# Notebook: a three-helix minibinder on an anti-sigma factor antagonist

The target is an anti-sigma factor antagonist from Microbispora, possibly only one domain of it. Proteins of this family help bacteria control which genes are transcribed.

Target sequence: MSVTGPRSTLKVASTVHGAAVVVRVEGDLDAGTVHLLHDELDGLWKSPGTSVIVLDVAELGFCDSRGLSELISALQRGQALNVRFMLSGVQGVLRRVLTITGLRNVFEQHPTLAEALVQATDGGSDSDSGGLFETAGGR

The starting design is an 83-residue minibinder, and it is the first parent.

Starting sequence: QYEYFSEYVEEYFSLRQEFSKENEEKVNRYFRKFDKALDIIMYKLRREDAGPEEDEEIQKEFKKILKESLKELKKLRKKLKKQ

No one has measured binding for anything described here; every structure and every effect is a computed prediction.

The modelled binder lays three helices against target helices and nearby loops. On helix 1, Val9 meets target Leu103, and Phe13 rests on Leu68, Ser69 and Ile72. Helix 2 runs past target Asp64, Ser65 and Leu68 towards Arg96, with binder Asp35 and Arg46 forming salt bridges to target Arg66 and Asp28. On helix 3, Asp55 pairs with target Arg96, while Gln59 and Phe62 lie over Ile100.

## The middle of helix 2

The first variant puts proline in place of Arg46, on helix 2. Arg46 forms a salt bridge with target Asp28 and lies against Phe62. With this mutation in place, the binder plausibly binds the target much worse, by prediction. The model finds no reliable placement for Pro46. Proline disfavors the middle of a helix and carries no charge for Asp28, so either loss may contribute.

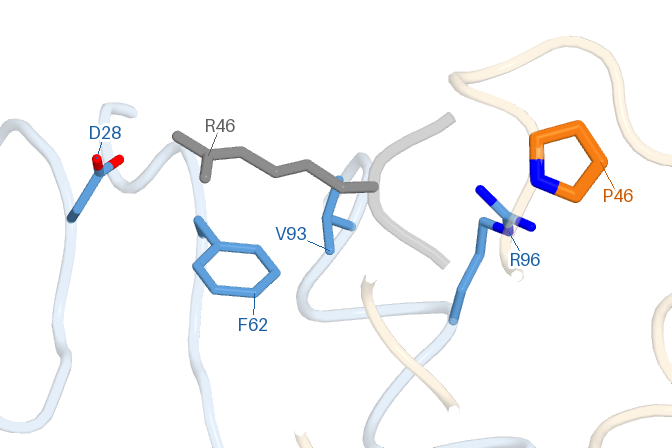
Proline in place of binder Arg46 (old gray, new orange), laid onto the parent's pose, with target Asp28, Phe62, Val93 and Arg96 in blue. Here and below, any dashes link polar atoms that lie close in one sampled model; the description keeps to bonds found in a majority of the models.

From the same parent, the next variant combines asparagine in place of Gln17 and glutamine in place of Met42. Gln17 lightly touches target Ser73 and Gln76; Met42 sits against Asp64, Ser65 and Leu68. It is through this pair that the binder is modified, and its predicted affinity for the target falls sharply. Gln42 hydrogen-bonds to the backbone of Cys63 but no longer covers Leu68, and the Arg46–Asp28 salt bridge disappears. A polar side chain probably suits this greasy spot poorly, though the pair is not separated.

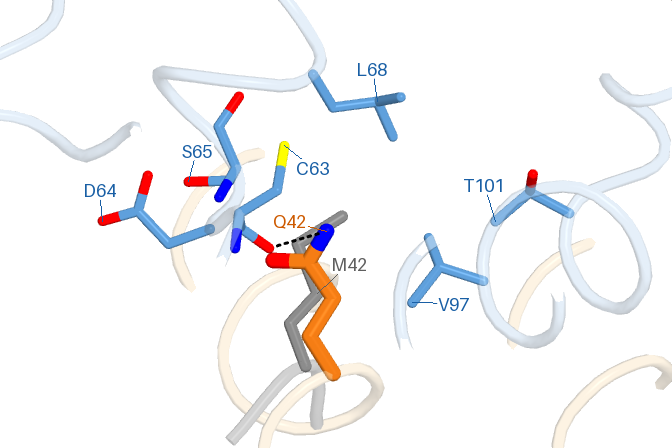
Glutamine in place of binder Met42, with target Cys63, Asp64, Ser65, Leu68, Val97 and Thr101.

Another variant has tyrosine in place of Asp39. The aspartate hydrogen-bonds to Ser65, both backbone and side chain, but also sits near the like charge of target Asp64. As far as binding the target goes, this mutation is predicted to be detrimental. Tyr39 turns to Phe62 and gives up the Ser65 bonds; Asp35 gains one to Ser65. The lost polar contacts probably outweigh the new aromatic one.

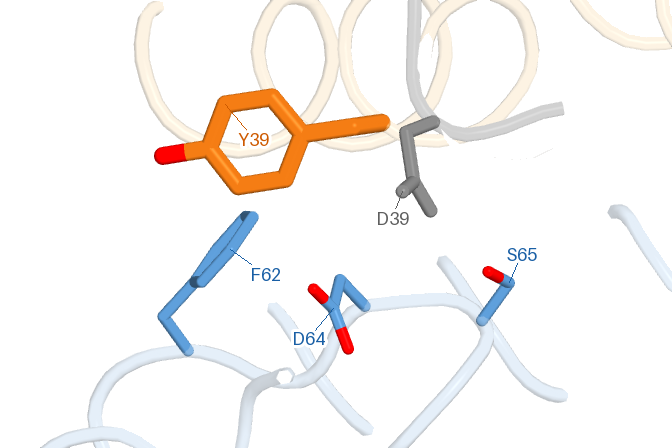
Tyrosine in place of binder Asp39, with target Phe62, Asp64 and Ser65.

## Helix 1 and the residues facing away

This variant carries isoleucine in place of Tyr2 and valine in place of Phe13. Tyr2 has no lasting target contact; Phe13 covers Leu68, Ser69 and Ile72. Assuming the binder acquires both mutations, the complex is predicted to be far less stable. Val13 still reaches Ser69 and Ile72 but not Leu68. The smaller side chain likely leaves nonpolar surface uncovered, although Tyr2 changes too.

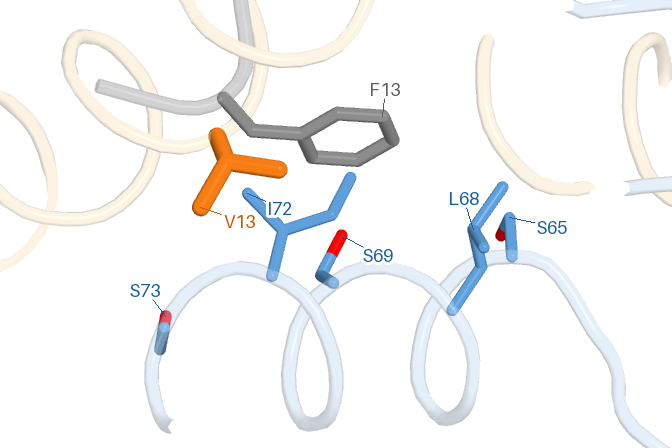
Valine in place of binder Phe13, with target Ser65, Leu68, Ser69, Ile72 and Ser73.

Next comes valine in place of Lys44, a helix 2 residue with no lasting target contact. This mutation, when placed in the parent, is predicted to shift binding unfavorably. Val44 touches nothing on the target either, and Asp35 even gains contact with Ser65. The contacts do not explain the loss.

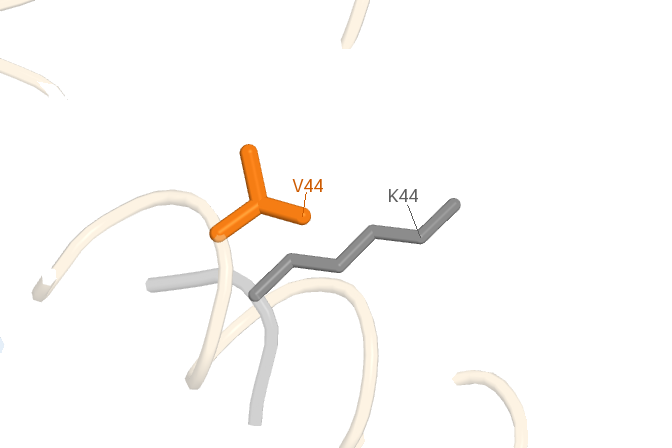
Valine in place of binder Lys44, with no target residue close enough to be drawn.

A paired variant has lysine in place of Arg47 and valine in place of Ala50, both in the loop after helix 2. Arg47 makes no lasting target contact, and Ala50 only grazes Arg96. If the binder takes on both mutations, its engagement with the target will likely be impaired. The new residues behave much like the old. Elsewhere Ile58 gains Ile100 while Phe13 loses Leu68, a loss that may matter.

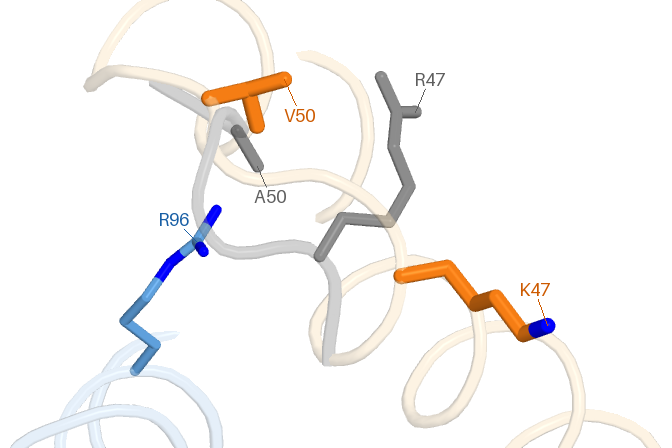
Lysine in place of binder Arg47 and valine in place of Ala50, with target Arg96.

The following variant places glutamate where Arg16 was. On helix 1, Arg16 lies close to target Arg66, like charge near like. With this mutation in place, the binder is predicted to bind the target much worse. Opposite charges should attract, yet the model gives Glu16 no reliable position. The contacts do not say why.

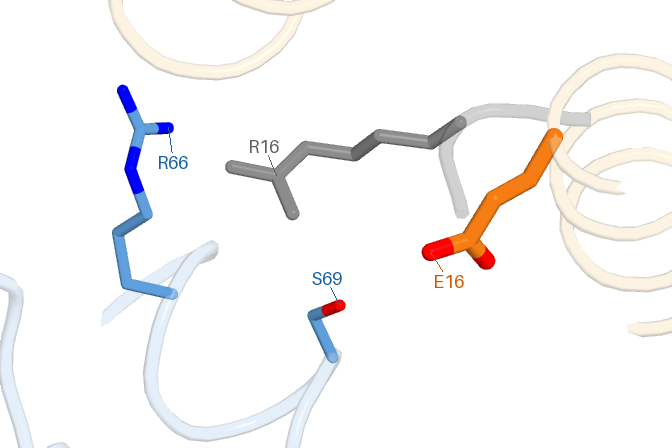
Glutamate in place of binder Arg16, laid onto the parent's pose, with target Arg66 and Ser69.

## The Arg96 end and helix 3

Isoleucine now stands in place of Tyr43, which lightly touches target Phe62 from helix 2. It is through this mutation that the binder is modified, and its predicted affinity for the target falls. Ile43 loses Phe62, while Tyr2 gains Gly102. Losing an aromatic partner for Phe62 is a plausible cause.

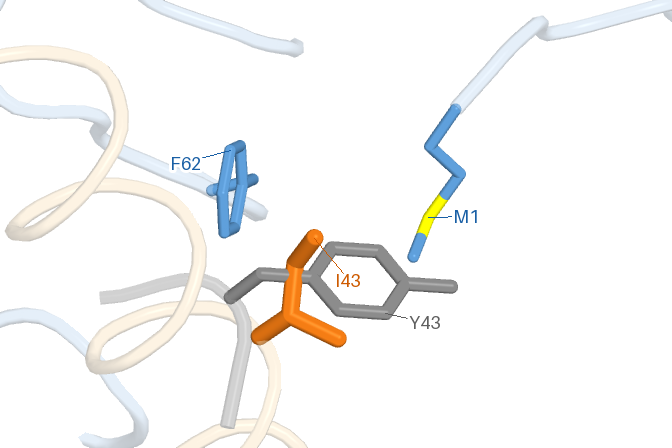
Isoleucine in place of binder Tyr43, with target Met1 and Phe62.

A triple variant has phenylalanine in place of Leu45, methionine in place of Ala50 and leucine in place of Ile58. Leu45 rests on Arg96, Val97 and Ile100, and its backbone hydrogen-bonds to Arg96; Ala50 and Ile58 make only slight contacts, with Arg96 and Ile100. As far as binding the target goes, the trio is predicted to be detrimental. Phe45 adds Val93, but the backbone bond is gone, Met50 gains nothing and Leu58 loses Ile100. The lost bond may count, but the three changes cannot be told apart.

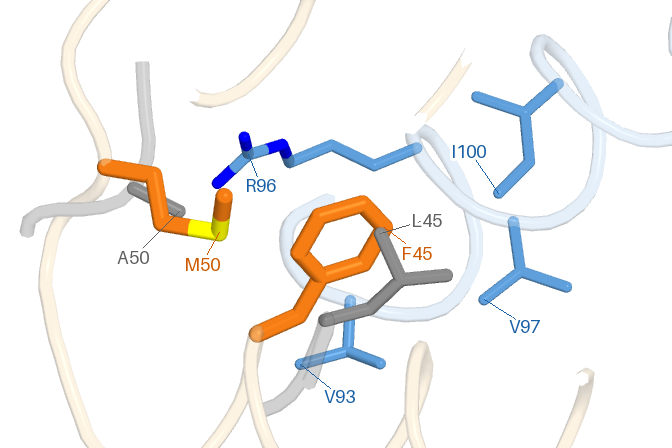
Phenylalanine in place of binder Leu45 and methionine in place of Ala50, with target Val93, Arg96, Val97 and Ile100.

On helix 3, aspartate replaces Gln59, whose side chain hydrogen-bonds to the backbone of Thr99 and Ile100 and also covers Ile100. Assuming the binder acquires this mutation, the complex is predicted to be far less stable. Asp59 has no dependable placement. It is shorter and charged, so it probably cannot replace glutamine's contacts.

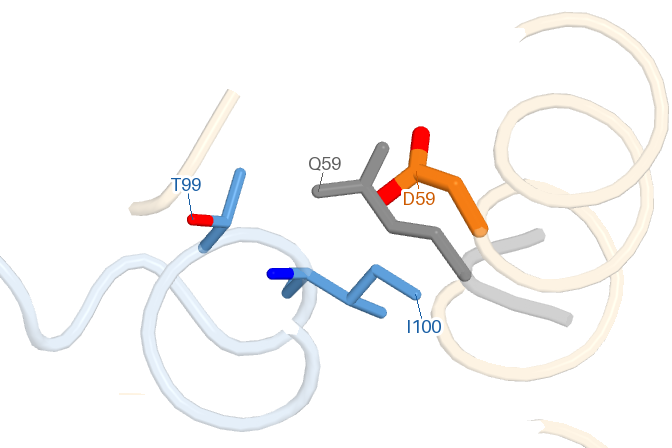
Aspartate in place of binder Gln59, with target Thr99 and Ile100.

Another triple sets glutamate in place of Asp35, lysine in place of Asp39 and glutamate in place of Phe62. These hold, in turn, the Arg66 salt bridge, the Ser65 hydrogen bonds, and contact with Ile100 and Thr101. The trio, when placed in the parent, is predicted to shift binding strongly in the unfavorable direction. None of the three settles reliably. A charge over nonpolar Ile100 is a likely burden, but blame cannot be divided.

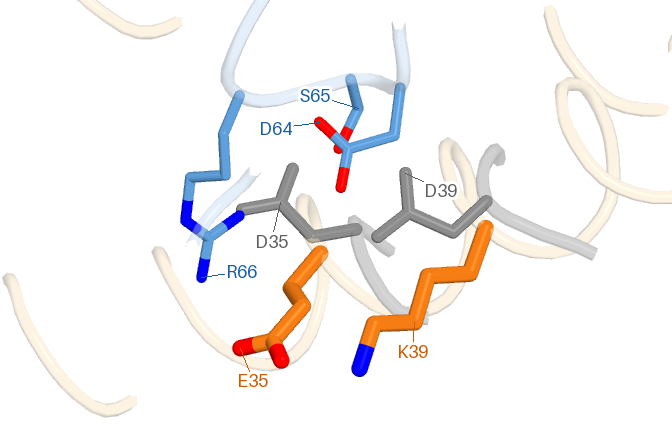
Glutamate in place of binder Asp35 and lysine in place of Asp39, laid onto the parent's pose, with target Asp64, Ser65 and Arg66.

Here glutamate replaces Asp39, arginine replaces Tyr43 and tyrosine replaces Asp55. Asp39 bonds to Ser65, Tyr43 grazes Phe62, and Asp55 forms a salt bridge with target Arg96. If the binder takes on all three, its engagement with the target will likely be severely impaired. No new contact can be trusted. Tyrosine cannot supply the charge that paired with Arg96, one probable cost among three changes.

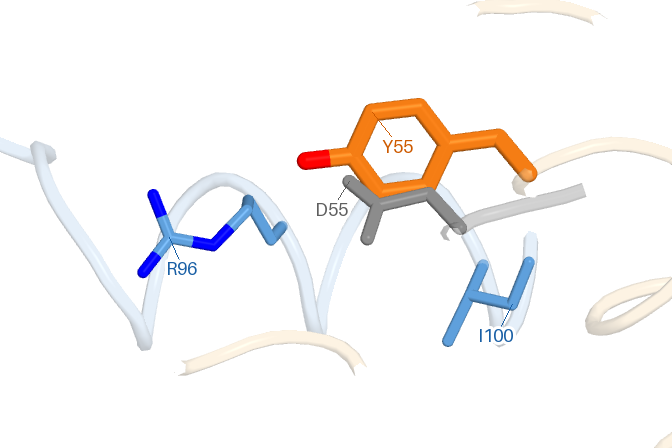
Tyrosine in place of binder Asp55, with target Arg96 and Ile100.

## Around Leu68, Leu103 and Phe62

The parent is still the starting design. This variant puts phenylalanine in place of Met42, which touches Asp64, Ser65 and Leu68. With this mutation in place, the binder plausibly binds the target better, by prediction, and it becomes the parent. Phe42 keeps those contacts and adds Val97 and Thr101. Its larger nonpolar surface probably helps.

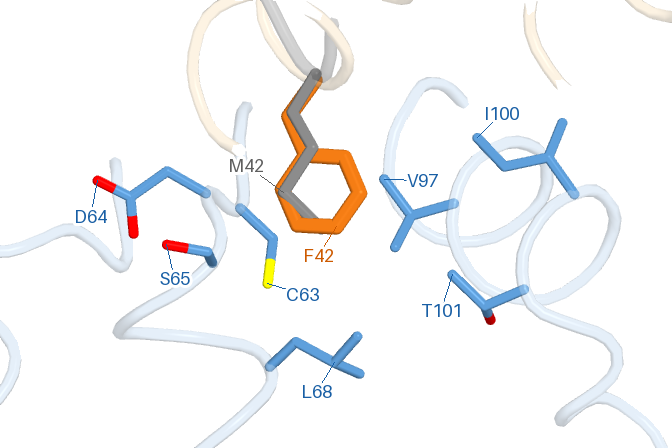
Phenylalanine in place of binder Met42, with target Cys63, Asp64, Ser65, Leu68, Val97, Ile100 and Thr101.

Onto Phe42 go leucine in place of Glu10 and tyrosine in place of Phe62. Glu10 skims Gln76, Leu103 and Val106; binder Phe62 covers Ile100 and Thr101. It is through this pair that the binder is modified, and its predicted affinity for the target rises, making this the parent. Leu10 settles on Ile72 and Leu103, and Tyr62 keeps both old contacts. Ser6, Val9 and Asp39 gain contacts, while Ser14 loses its bond to Gln76. Leucine likely suits the nonpolar patch better than a charge, but the pair shares any credit.

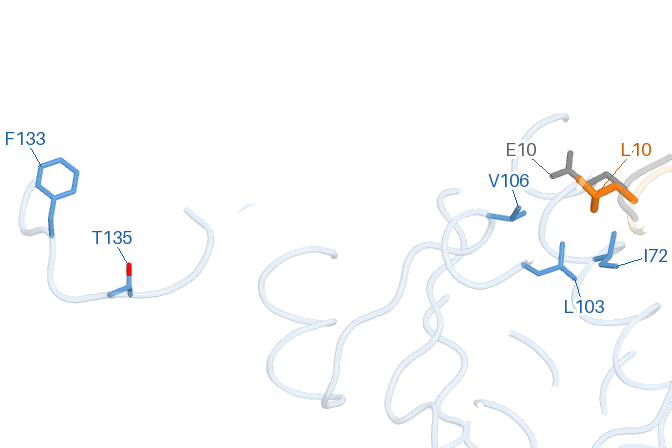
Leucine in place of binder Glu10, with target Ile72, Leu103, Val106, Phe133 and Thr135.

The new parent next receives tyrosine in place of Leu38 and isoleucine in place of Tyr43. Leu38 brushes Ser65; Tyr43 rests on target Phe62. As far as binding the target goes, the pair is predicted to be strongly detrimental. Tyr38 still only brushes Ser65, Ile43 loses Phe62, and the whole pose shifts: Tyr4 and Phe5 gain contacts as Ser6 and Val9 lose theirs. Losing the aromatic contact may contribute.

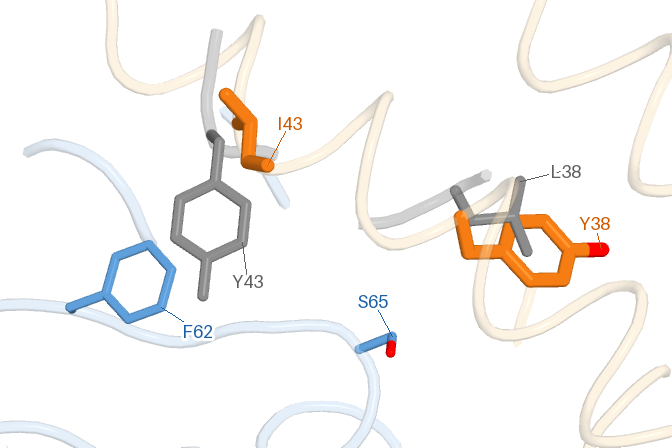
Tyrosine in place of binder Leu38 and isoleucine in place of Tyr43, with target Phe62 and Ser65.

## The Asp64–Ser65 corner and beyond

Asparagine now takes the place of Asp39, which bonds to Ser65 and lies near target Asp64. Assuming the binder acquires this mutation, the complex is predicted to be about as stable as before, so the parent stays. Asn39 keeps Asp64, Ser65 and the bond to the Ser65 backbone, but not the side-chain bond. Relief from like charge may offset that loss.

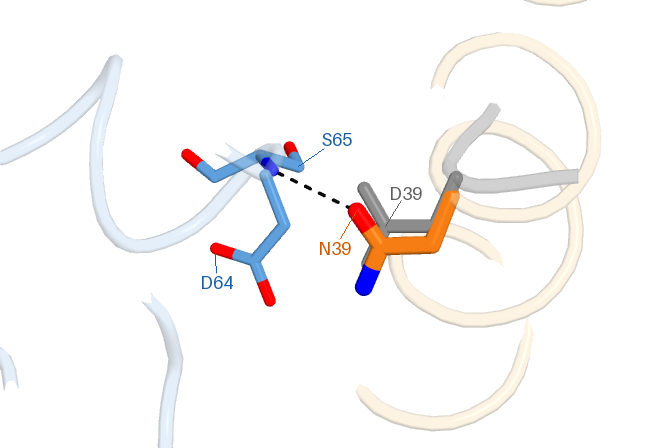
Asparagine in place of binder Asp39, with target Asp64 and Ser65.

The same asparagine returns with tyrosine in place of Arg16 and phenylalanine in place of Leu38. Arg16 lies against like-charged Arg66, and Leu38 brushes Ser65. The trio, when placed in the parent, is predicted to shift binding favorably, and it is carried forward. Tyr16 lightly touches Arg66 and Ser69, Phe38 still brushes Ser65, and Asn39 keeps its backbone bond. Asp35 gains Ser65 as Phe5 loses Thr101. Removing like charges may help; the contributions are not isolated.

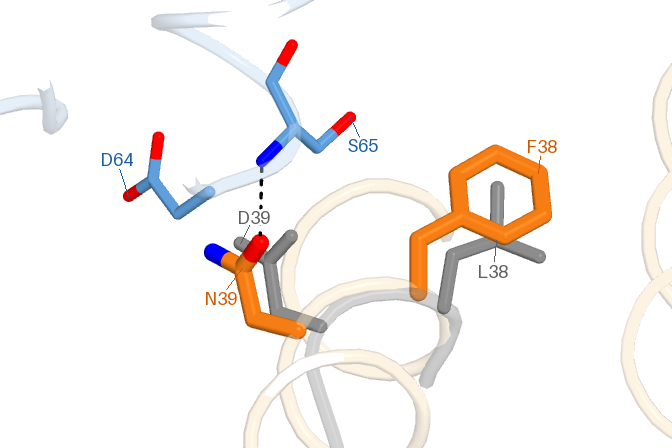
Asparagine in place of binder Asp39 and phenylalanine in place of Leu38, with target Asp64 and Ser65.

Glycine in place of Pro52, at helix 3, changes a residue without lasting target contact. If the binder takes on this mutation, its engagement with the target will likely be preserved, about level with the parent, which remains. Gly52 touches nothing, though the Glu48 backbone gains a bond to Arg96 and Gln59 one to the Thr99 backbone. Those gains bring no clear predicted benefit.

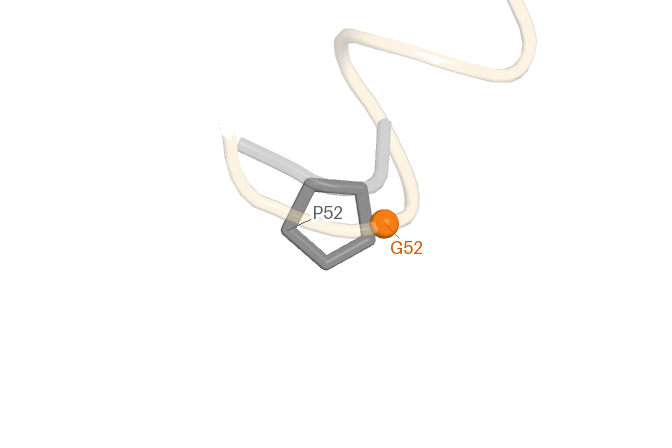
Glycine in place of binder Pro52, with no target residue close enough to be drawn.

## The best design and what the target wants

The overall best is the parent with Leu10, Tyr16, Phe38, Asn39, Phe42 and Tyr62. It is predicted to bind far better than the starting design.

Final sequence: QYEYFSEYVLEYFSLYQEFSKENEEKVNRYFRKFDKAFNIIFYKLRREDAGPEEDEEIQKEYKKILKESLKELKKLRKKLKKQ

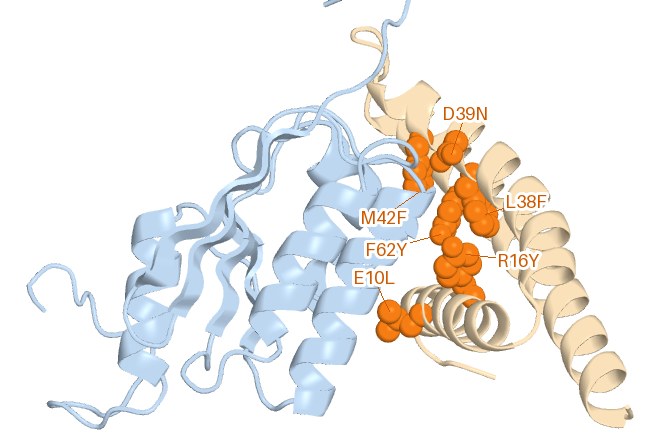
The whole final complex, target pale blue and binder pale orange, with side chains that differ from the start as orange spheres.

The predictions favor a broad nonpolar side chain at position 42, over Leu68, Val97 and Thr101; phenylalanine there is the clearest single gain. They also favor keeping Phe13, and leucine at 10 near Ile72 and Leu103, though both rest on paired changes. An aromatic residue suits 62, over Ile100 and Thr101, and Tyr43 is best kept against target Phe62.

Polar positions need closer matching. Gln59 serves the Thr99–Ile100 backbone, and aspartate fares badly there. At 39, aspartate and asparagine look equivalent, while tyrosine costs affinity. Keeping Asp35 and Asp55 opposite Arg66 and Arg96 is sensible, but they change only in groups. Arg46 pairs with Asp28; since only proline is tried there, the value of its charge remains unproven.

The predictions advise against proline within helix 2, glutamate at 16, and probably polar or charged residues over the nonpolar patch. Distance from the target is no guarantee of freedom: Lys44 matters in the model, while Pro52 tolerates glycine.